# A nanobody interface on kiwifruit thaumatin-like protein

The nanobody covered a patch of strands and adjoining loops on the thaumatin-like protein of Actinidia deliciosa, a surface where aromatic side chains lay among polar and charged ones. All structures and binding changes described here were computational predictions, not experimental observations.

Target sequence: ATFNIINNCPFTVWAAAVPGGGKRLDRGQNWIINPGAGTKGARVWPRTGCNFDGAGRGKCQTGDCNGLLQCQAFGQPPNTLAEYALNQFNNLDFFDISLVDGFNVAMEFSPTSGGCTRGIKCTADINGQCPNELRAPGGCNNPCTVFKTDQYCCNSGNCGLTNFSKFFKDRCPDAYSYPKDDQTSTFTCPAGTNYKVVFCP

Starting binder sequence: EVKLVESGGGLVQPGGSLRLSCAASGFTFYLFDMGWYRQTPGKQRDLVADITTGGNTNYGDSVKGRFTISRDNTKNTVYLQMNSLKPEDTAVYYCAATPILRLDLTYWGQGTQVTVSS

Modelled complex:
Amino acid sequence: ATFNIINNCPFTVWAAAVPGGGKRLDRGQNWIINPGAGTKGARVWPRTGCNFDGAGRGKCQTGDCNGLLQCQAFGQPPNTLAEYALNQFNNLDFFDISLVDGFNVAMEFSPTSGGCTRGIKCTADINGQCPNELRAPGGCNNPCTVFKTDQYCCNSGNCGLTNFSKFFKDRCPDAYSYPKDDQTSTFTCPAGTNYKVVFCP
Amino acid sequence: EVKLVESGGGLVQPGGSLRLSCAASGFTFYLFDMGWYRQTPGKQRDLVADITTGGNTNYGDSVKGRFTISRDNTKNTVYLQMNSLKPEDTAVYYCAATPILRLDLTYWGQGTQVTVSS
Repeated sequence: ATFNIINNCPFTVWAAAVPGGGKRLDRGQNWIINPGAGTKGARVWPRTGCNFDGAGRGKCQTGDCNGLLQCQAFGQPPNTLAEYALNQFNNLDFFDISLVDGFNVAMEFSPTSGGCTRGIKCTADINGQCPNELRAPGGCNNPCTVFKTDQYCCNSGNCGLTNFSKFFKDRCPDAYSYPKDDQTSTFTCPAGTNYKVVFCP
Repeated sequence: EVKLVESGGGLVQPGGSLRLSCAASGFTFYLFDMGWYRQTPGKQRDLVADITTGGNTNYGDSVKGRFTISRDNTKNTVYLQMNSLKPEDTAVYYCAATPILRLDLTYWGQGTQVTVSS
């Protein structure tokens, strides 16, 4: 598949992808990646407040992946996530926006081809309205990151909605607000669909 | 509540067959890859077989050709058909479920004992 990752923010975003690596995107710039058929557990996310040297080593305020420009692992929260799995059950792609690692940059994740039309946006002012307990430099943490309990992280699979997950869900109804949010938060397209991920749509 | 309940284990002679079942509940089954692992005392769990949501299978080298994994998404159940059993197949067999969108989270069953002895 083809993913077009676009920075429409008035500030520089260092896009990250696993698989894919990473790329600095100044305002209006894009990055095209081509994840293979069968890719799963995959993520695209924005990083902000980054400084990298000529060897691609440094640090980001949000979404930092062990100090590398070219991510080999997932980023440090807070970061808004585009998650996807390609060519899965019933020849479908599965995709979502997830706030389980918090929020840093507004995001759209939408199909661009093949008669699939349902996209996802999360564009509310989450940072400006973030509860004090969840505030972080450059973003708004999920309670799992802050409190690290099973109630919020759902490692056992026995968890439910909370006032904190309601905060996120009210503002971005199509995004995961907590780990068991599948019924309202996972979207599908036929396998072979192409996509865009737009920061600050 | 997530539950994975294995059944079908037992005592069998070398060369025999068993069929394990794992009934799943508490999650959206077709969003999860399913697998069977086995563990002998003092050792780590080894992959026996896995099956993706789309039906693609993968097998450990020691069981390839003898074991068959399958899944029924309408019954939320994964199966392991074990043929030509050998004493080295003796282990506790565990069902595992991994979300296709969050590979860092795996749910486990309690296991079922398989014993192969003459």

Residues were numbered sequentially along each chain, without an antibody numbering scheme. In the starting complex, Tyr30 and Leu31 of the binder's CDR1 loop and Ile100 and Leu101 of its CDR3 all met target Phe94. Binder Thr53, in CDR2, hydrogen-bonded to target Gln88 and the backbone of Phe89, while binder Asp33 formed a salt bridge with target Lys40. Each candidate was made from, and compared with, the current lead, initially this starting design.

## The Phe89 loop and the flanks of CDR3

According to the prediction, Y30F probably left recognition of the target intact. Either ring at this CDR1 position rested against target Phe89 and Phe94, suggesting that the tyrosine hydroxyl contributed little. The starting design remained the current lead.

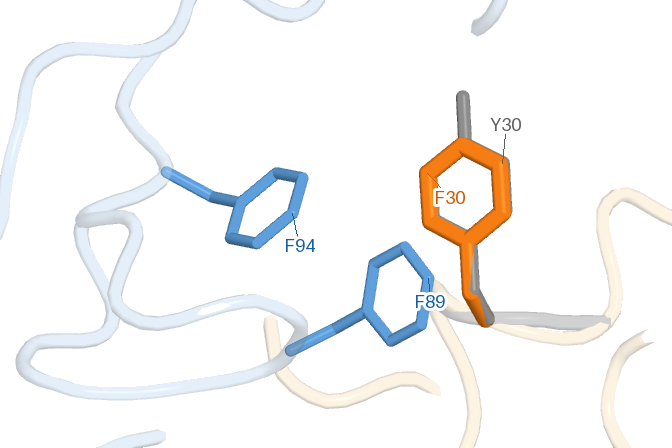
Y30F beside target Phe89 and Phe94, with the old side chain in gray, the new one in orange and target residues in blue. Dashes in these pictures mark polar contacts in a single prediction; a bond that most other predictions lack is treated as absent in the text.

For G54R, P99G and L105S together, the predicted outcome was a gain of affinity, and this candidate became the current lead. In CDR2, Gly54 had only grazed target Phe89, whereas arginine lay against target Asn87 and Gln88 and hydrogen-bonded to Asn91 and the Asn87 backbone. In CDR3, position 99 made no persistent contact before or after, and Ser105 gave up the leucine's contact with target Asn155. This comparison could not apportion the gain among the mutations.

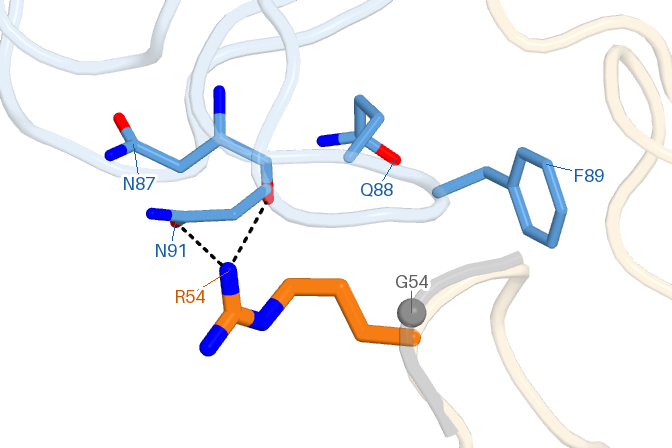
G54R with target Asn87, Gln88, Phe89 and Asn91.

The binder was next altered by the reversion R54G, and its modelled grip stayed about as it was. The arginine's contacts disappeared, as did the hydrogen bonds of binder Thr53, at no evident cost. The earlier gain therefore probably arose from P99G, L105S or both. The current lead kept Arg54.

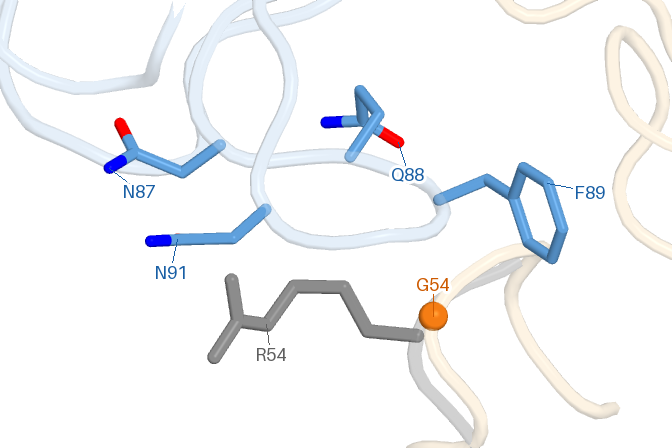
R54G with target Asn87, Gln88, Phe89 and Asn91.

In a word, the predicted effect of T98Q was neutral. Neither threonine nor glutamine at this CDR3 position engaged the target consistently, and contacts elsewhere were both gained and lost. The mutation was not carried forward.

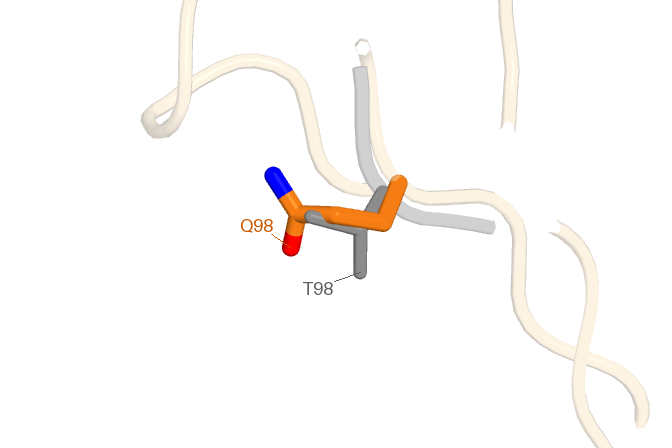
T98Q in the binder, with no target residue near enough to be drawn.

## The strand surface around Phe94

With T53Y, L101N and Y107D swapped in, the nanobody ended up a far weaker predicted binder, and no reliable bound arrangement emerged. In the current lead, Thr53 had bonded to the target's Phe89 loop, Leu101 had covered target Tyr84 and Phe94, and Tyr107 had touched target Gly157. Placing a polar amide against aromatic rings was one plausible cause, but it could not be separated from the others.

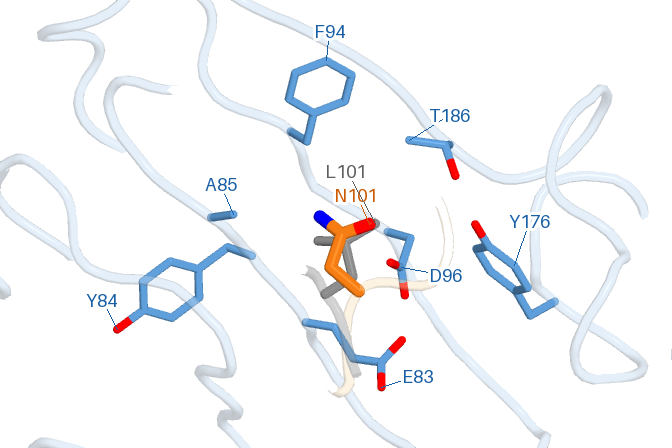
L101N among target residues including Tyr84, Ala85 and Phe94.

By the model's account, R102N probably impaired recognition of the target. This CDR3 arginine had lain against target Glu83, while the shorter asparagine scarcely reached Glu83 or Arg43. A long, positively charged side chain seemed better suited to that acidic partner, and Arg102 was retained.

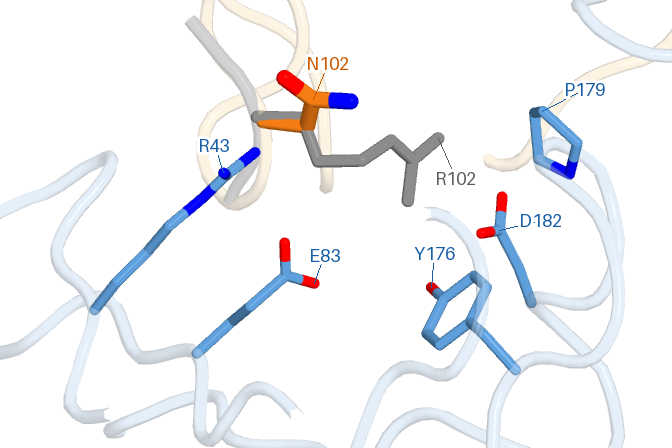
R102N with target Arg43, Glu83, Tyr176, Pro179 and Asp182.

The candidate combining I100D, D104Q and Y107L returned a large predicted loss of affinity and could not be placed on the target with confidence. Binder Ile100 had nestled among target Lys40, Ala85, Gln88 and Phe94, with a main-chain hydrogen bond to Gly41, whereas binder Asp104 had lacked a stable partner. Burying a carboxylate in place of isoleucine may have been costly, though the other mutations could also have contributed.

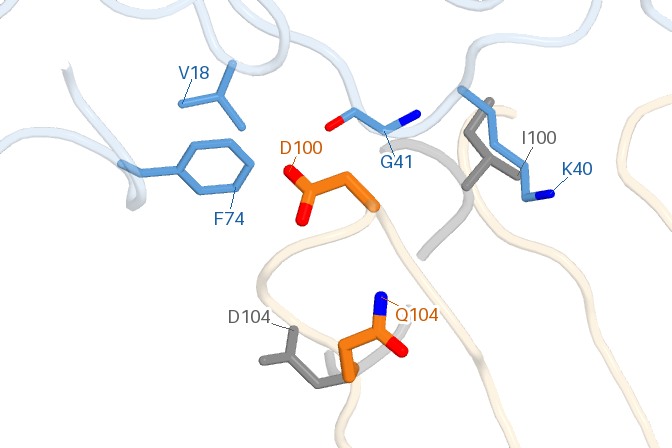
I100D and D104Q, with the old binder laid onto the new pose, near target Val18, Lys40, Gly41 and Phe74.

Altering the binder by R54Q, L101H and Y107N greatly loosened its computed grip and left its position uncertain. Since Arg54 had already appeared dispensable, suspicion fell on the more polar replacement for Leu101 and on removal of the Tyr107 ring from target Gly157, without distinguishing between them.

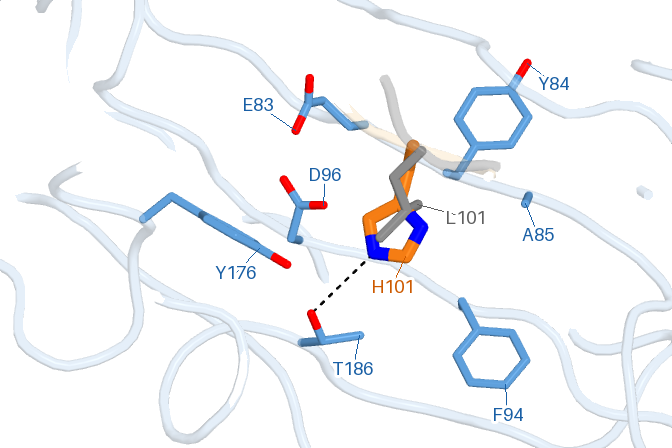
L101H among target residues including Tyr84, Phe94 and Tyr176.

The prediction for Y30A came down to one word: worse. Alanine still touched target Phe89 but no longer reached Phe94, which also lost its contact with binder Ile100. Taken with the tolerance of phenylalanine, this suggested that the aromatic ring was the useful part of Tyr30, which was kept.

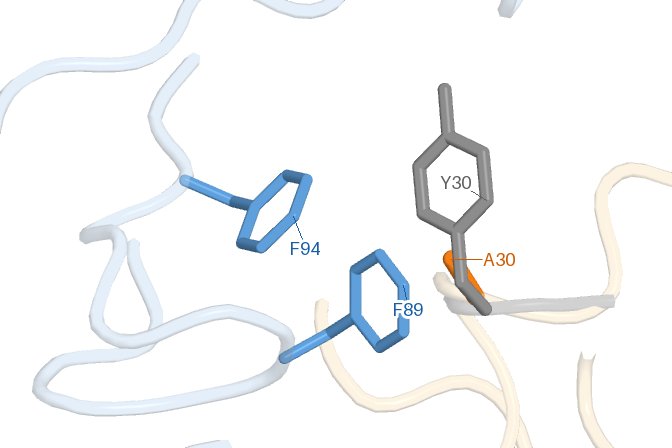
Y30A with target Phe89 and Phe94.

Introducing T53Y, L101Y and D104A produced a nanobody expected to bind far more weakly. No dependable complex was available to show the new contacts. The tyrosines may have crowded sites where threonine had met target Gln88 and Phe89 and leucine had met target Tyr84 and Phe94, but none of these mutations was tested alone.

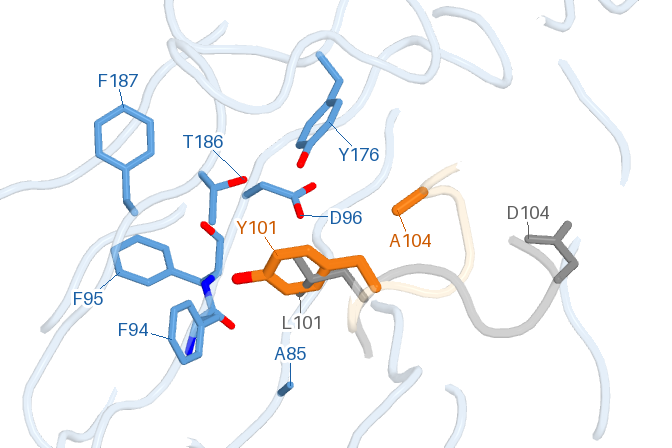
L101Y and D104A near target residues including Phe94, Asp96 and Tyr176.

In the model, L31N probably impaired recognition of the target severely. The CDR1 leucine had contacted target Phe94, Asp182 and Thr186, whereas asparagine merely brushed Phe94, and neighbouring binder Tyr30 lost that ring as well. Because asparagine is branched like leucine but polar, the result pointed to a need for nonpolar packing here. The current lead was unchanged.

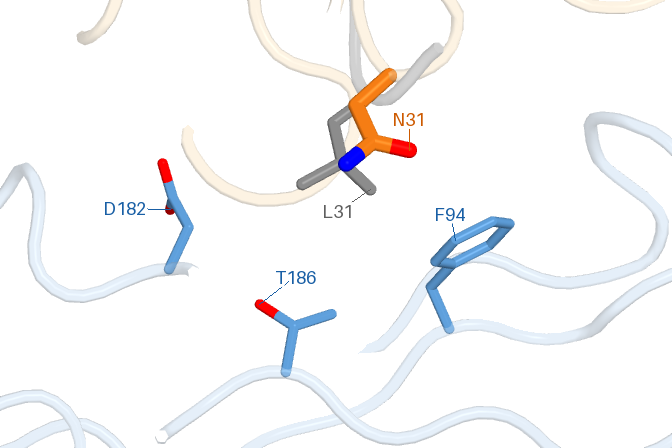
L31N with target Phe94, Asp182 and Thr186.

For T28K, D33E and I100Y, the computed outcome was a large loss of affinity, with no trustworthy binding geometry. The mutations altered the binder's hydrogen-bond partner for target Asp182, its salt-bridge partner for target Lys40 and its isoleucine beside target Phe94. Even the charge-preserving D33E lengthened a side chain and might have disturbed the fit, but individual effects were unresolved.

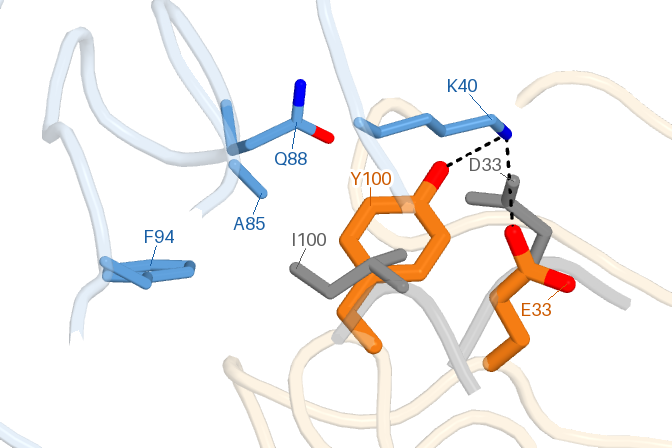
I100Y and D33E with target Lys40, Ala85, Gln88 and Phe94.

The binder was then altered by L101W alone, and its predicted grip loosened sharply. Tryptophan kept the leucine's contacts with target Tyr84 and Phe94, added Glu83, Ala85, Asp96 and Tyr176, and made hydrogen bonds to Tyr176 and, through its backbone, Arg43. These contacts did not explain the loss. However, binder Thr53 left target Phe89 and binder Ile100 left target Ala85, so the bulky indole may have been accommodated at the expense of the surrounding fit.

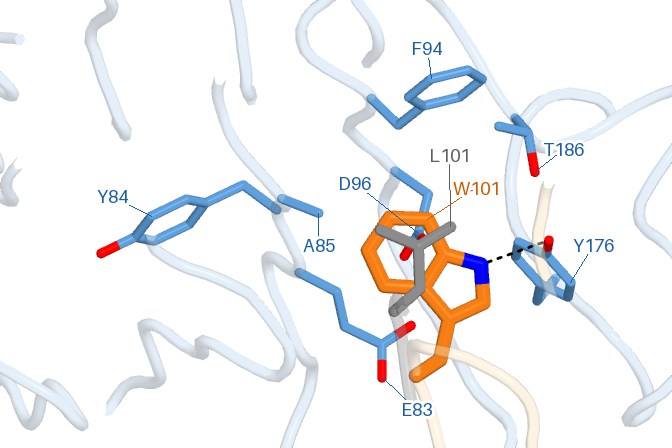
L101W among target residues including Glu83, Tyr84, Phe94, Asp96 and Tyr176.

Taken alone, I100Y was, in a word, worse in the prediction. Tyrosine preserved the main-chain bond to target Gly41 and the contacts with Lys40, Ala85 and Gln88, but lost Phe94, while binder Thr53 lost its hydrogen bonds. A compact, branched side chain apparently fitted better than a long, flat one.

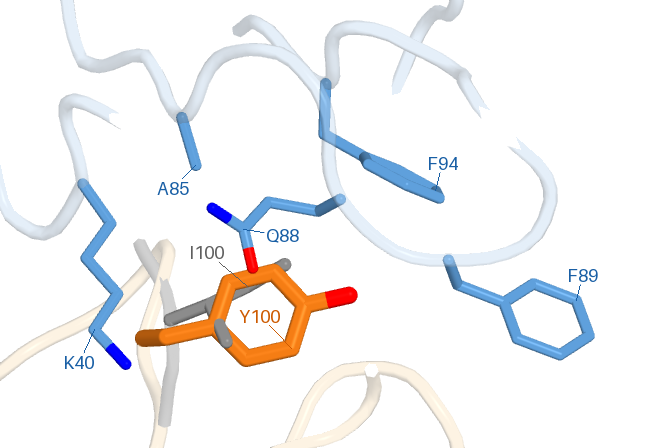
I100Y with target Lys40, Ala85, Gln88, Phe89 and Phe94.

## The Asp182 edge and the neighbouring strands

With T28N swapped in, the candidate was predicted to bind much like the current lead, and it was not adopted. The CDR1 threonine's hydrogen bond to target Asp182 gave way to a marginal contact, suggesting that this bond was worth little. Exposed hydrogen bonds often are, because water can replace them.

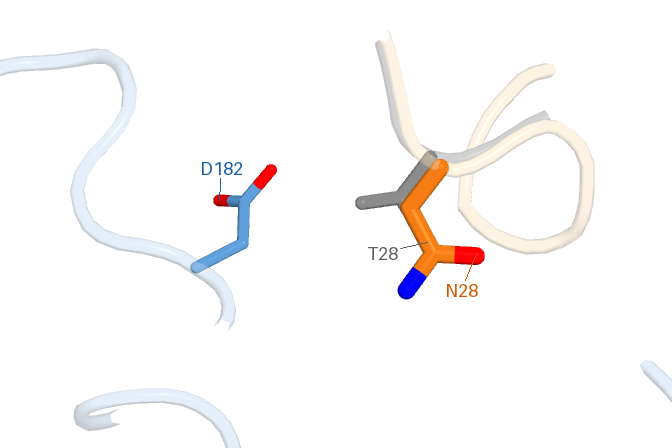
T28N beside target Asp182.

As modelled, I100W probably caused a severe impairment of recognition, and no convincing complex was obtained. Tryptophan plausibly overfilled the space that isoleucine had occupied among target Lys40, Ala85, Gln88 and Phe94, consistent with the milder penalty for tyrosine. Ile100 stayed.

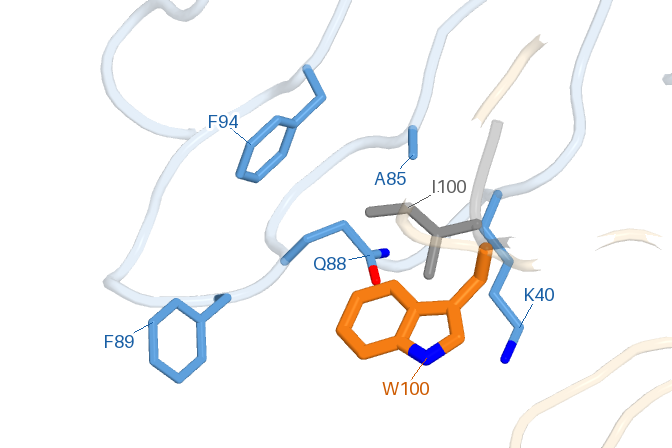
I100W with target Lys40, Ala85, Gln88, Phe89 and Phe94.

For G26Y in CDR1, the predicted outcome was no appreciable change in affinity. Both residues hydrogen-bonded to target Lys180 through their own backbone, an interaction that needs no particular side chain. The current lead retained glycine.

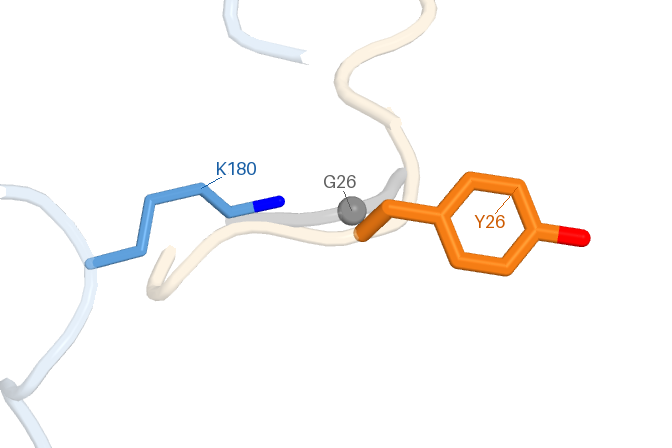
G26Y beside target Lys180.

Altering the binder by G99H tightened its predicted grip, and this candidate became the current lead. Where neither proline nor glycine had held a contact, histidine hydrogen-bonded to target Asp182, which lost its bond to binder Thr28. Binder Leu101 and Leu103 also regained contact with target Ala85 and Lys40, respectively. The benefit may have combined a well-placed donor for the carboxylate with better seating of CDR3.

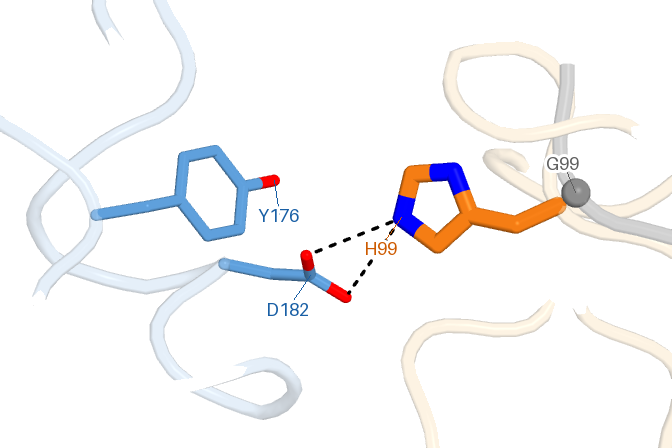
G99H with target Tyr176 and Asp182.

Put briefly, T28I was slightly better in the prediction, and it was carried forward. With His99 present, binder Thr28 had only skimmed target Asp182, whereas isoleucine settled against it. The larger side chain probably added a little packing at a position that no longer supplied a hydrogen bond.

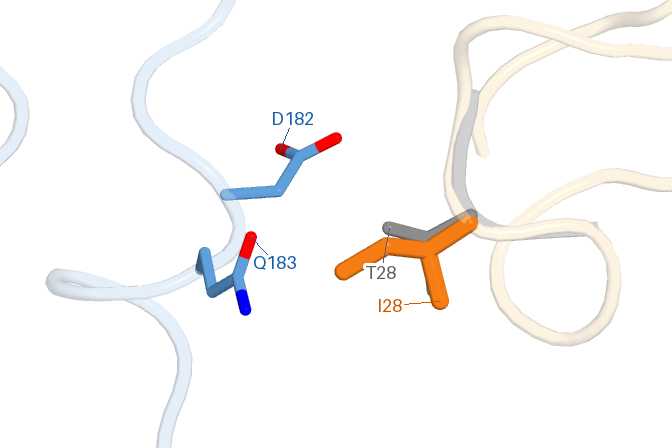
T28I with target Asp182 and Gln183.

## The interface as a whole

The best design overall carried T28I, G54R, P99H and L105S relative to the start. It was predicted to bind far better than the starting nanobody, and its interface was modelled with confidence.

Final binder sequence: EVKLVESGGGLVQPGGSLRLSCAASGFIFYLFDMGWYRQTPGKQRDLVADITTRGNTNYGDSVKGRFTISRDNTKNTVYLQMNSLKPEDTAVYYCAATHILRLDSTYWGQGTQVTVSS

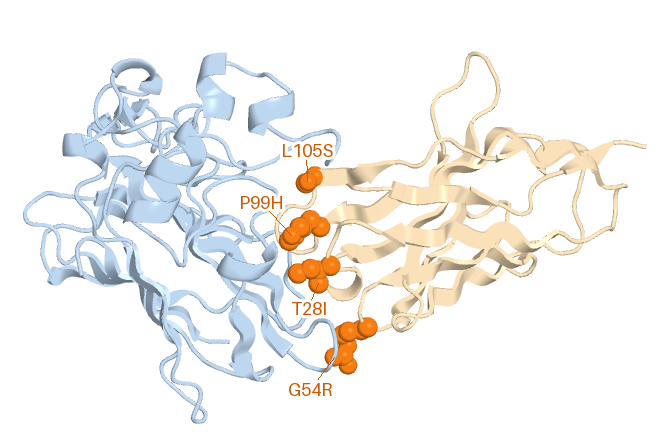
The final complex, with the target in pale blue, the binder in pale orange and side chains that differ from the start as orange spheres.

The predictions favoured a closely fitted hydrophobic cluster around target Phe94: an aromatic ring at binder position 30, leucine at 31, isoleucine at 100 and leucine at 101. Beside it, they favoured partners for the target's acidic residues, with binder His99 bonding to Asp182 and binder Arg102 forming salt bridges with Glu83 and Asp182 in the final complex. Isoleucine at binder position 28 added a little in that setting. Binder Asp33, Thr53 and Tyr107 remained in contact but were never mutated alone, while positions 26, 54 and 98 tolerated the single substitutions tried.

The changes to avoid in the binder, on this computed evidence, were removing the ring at 30, making 31 polar, replacing Arg102 with a short neutral residue and putting large aromatics at 100 or 101. Polar residues at the latter positions were also suspect, although tested only in combinations. The predictions favoured side chains that preserved the fit around target Phe94 over those that simply touched more of the surface.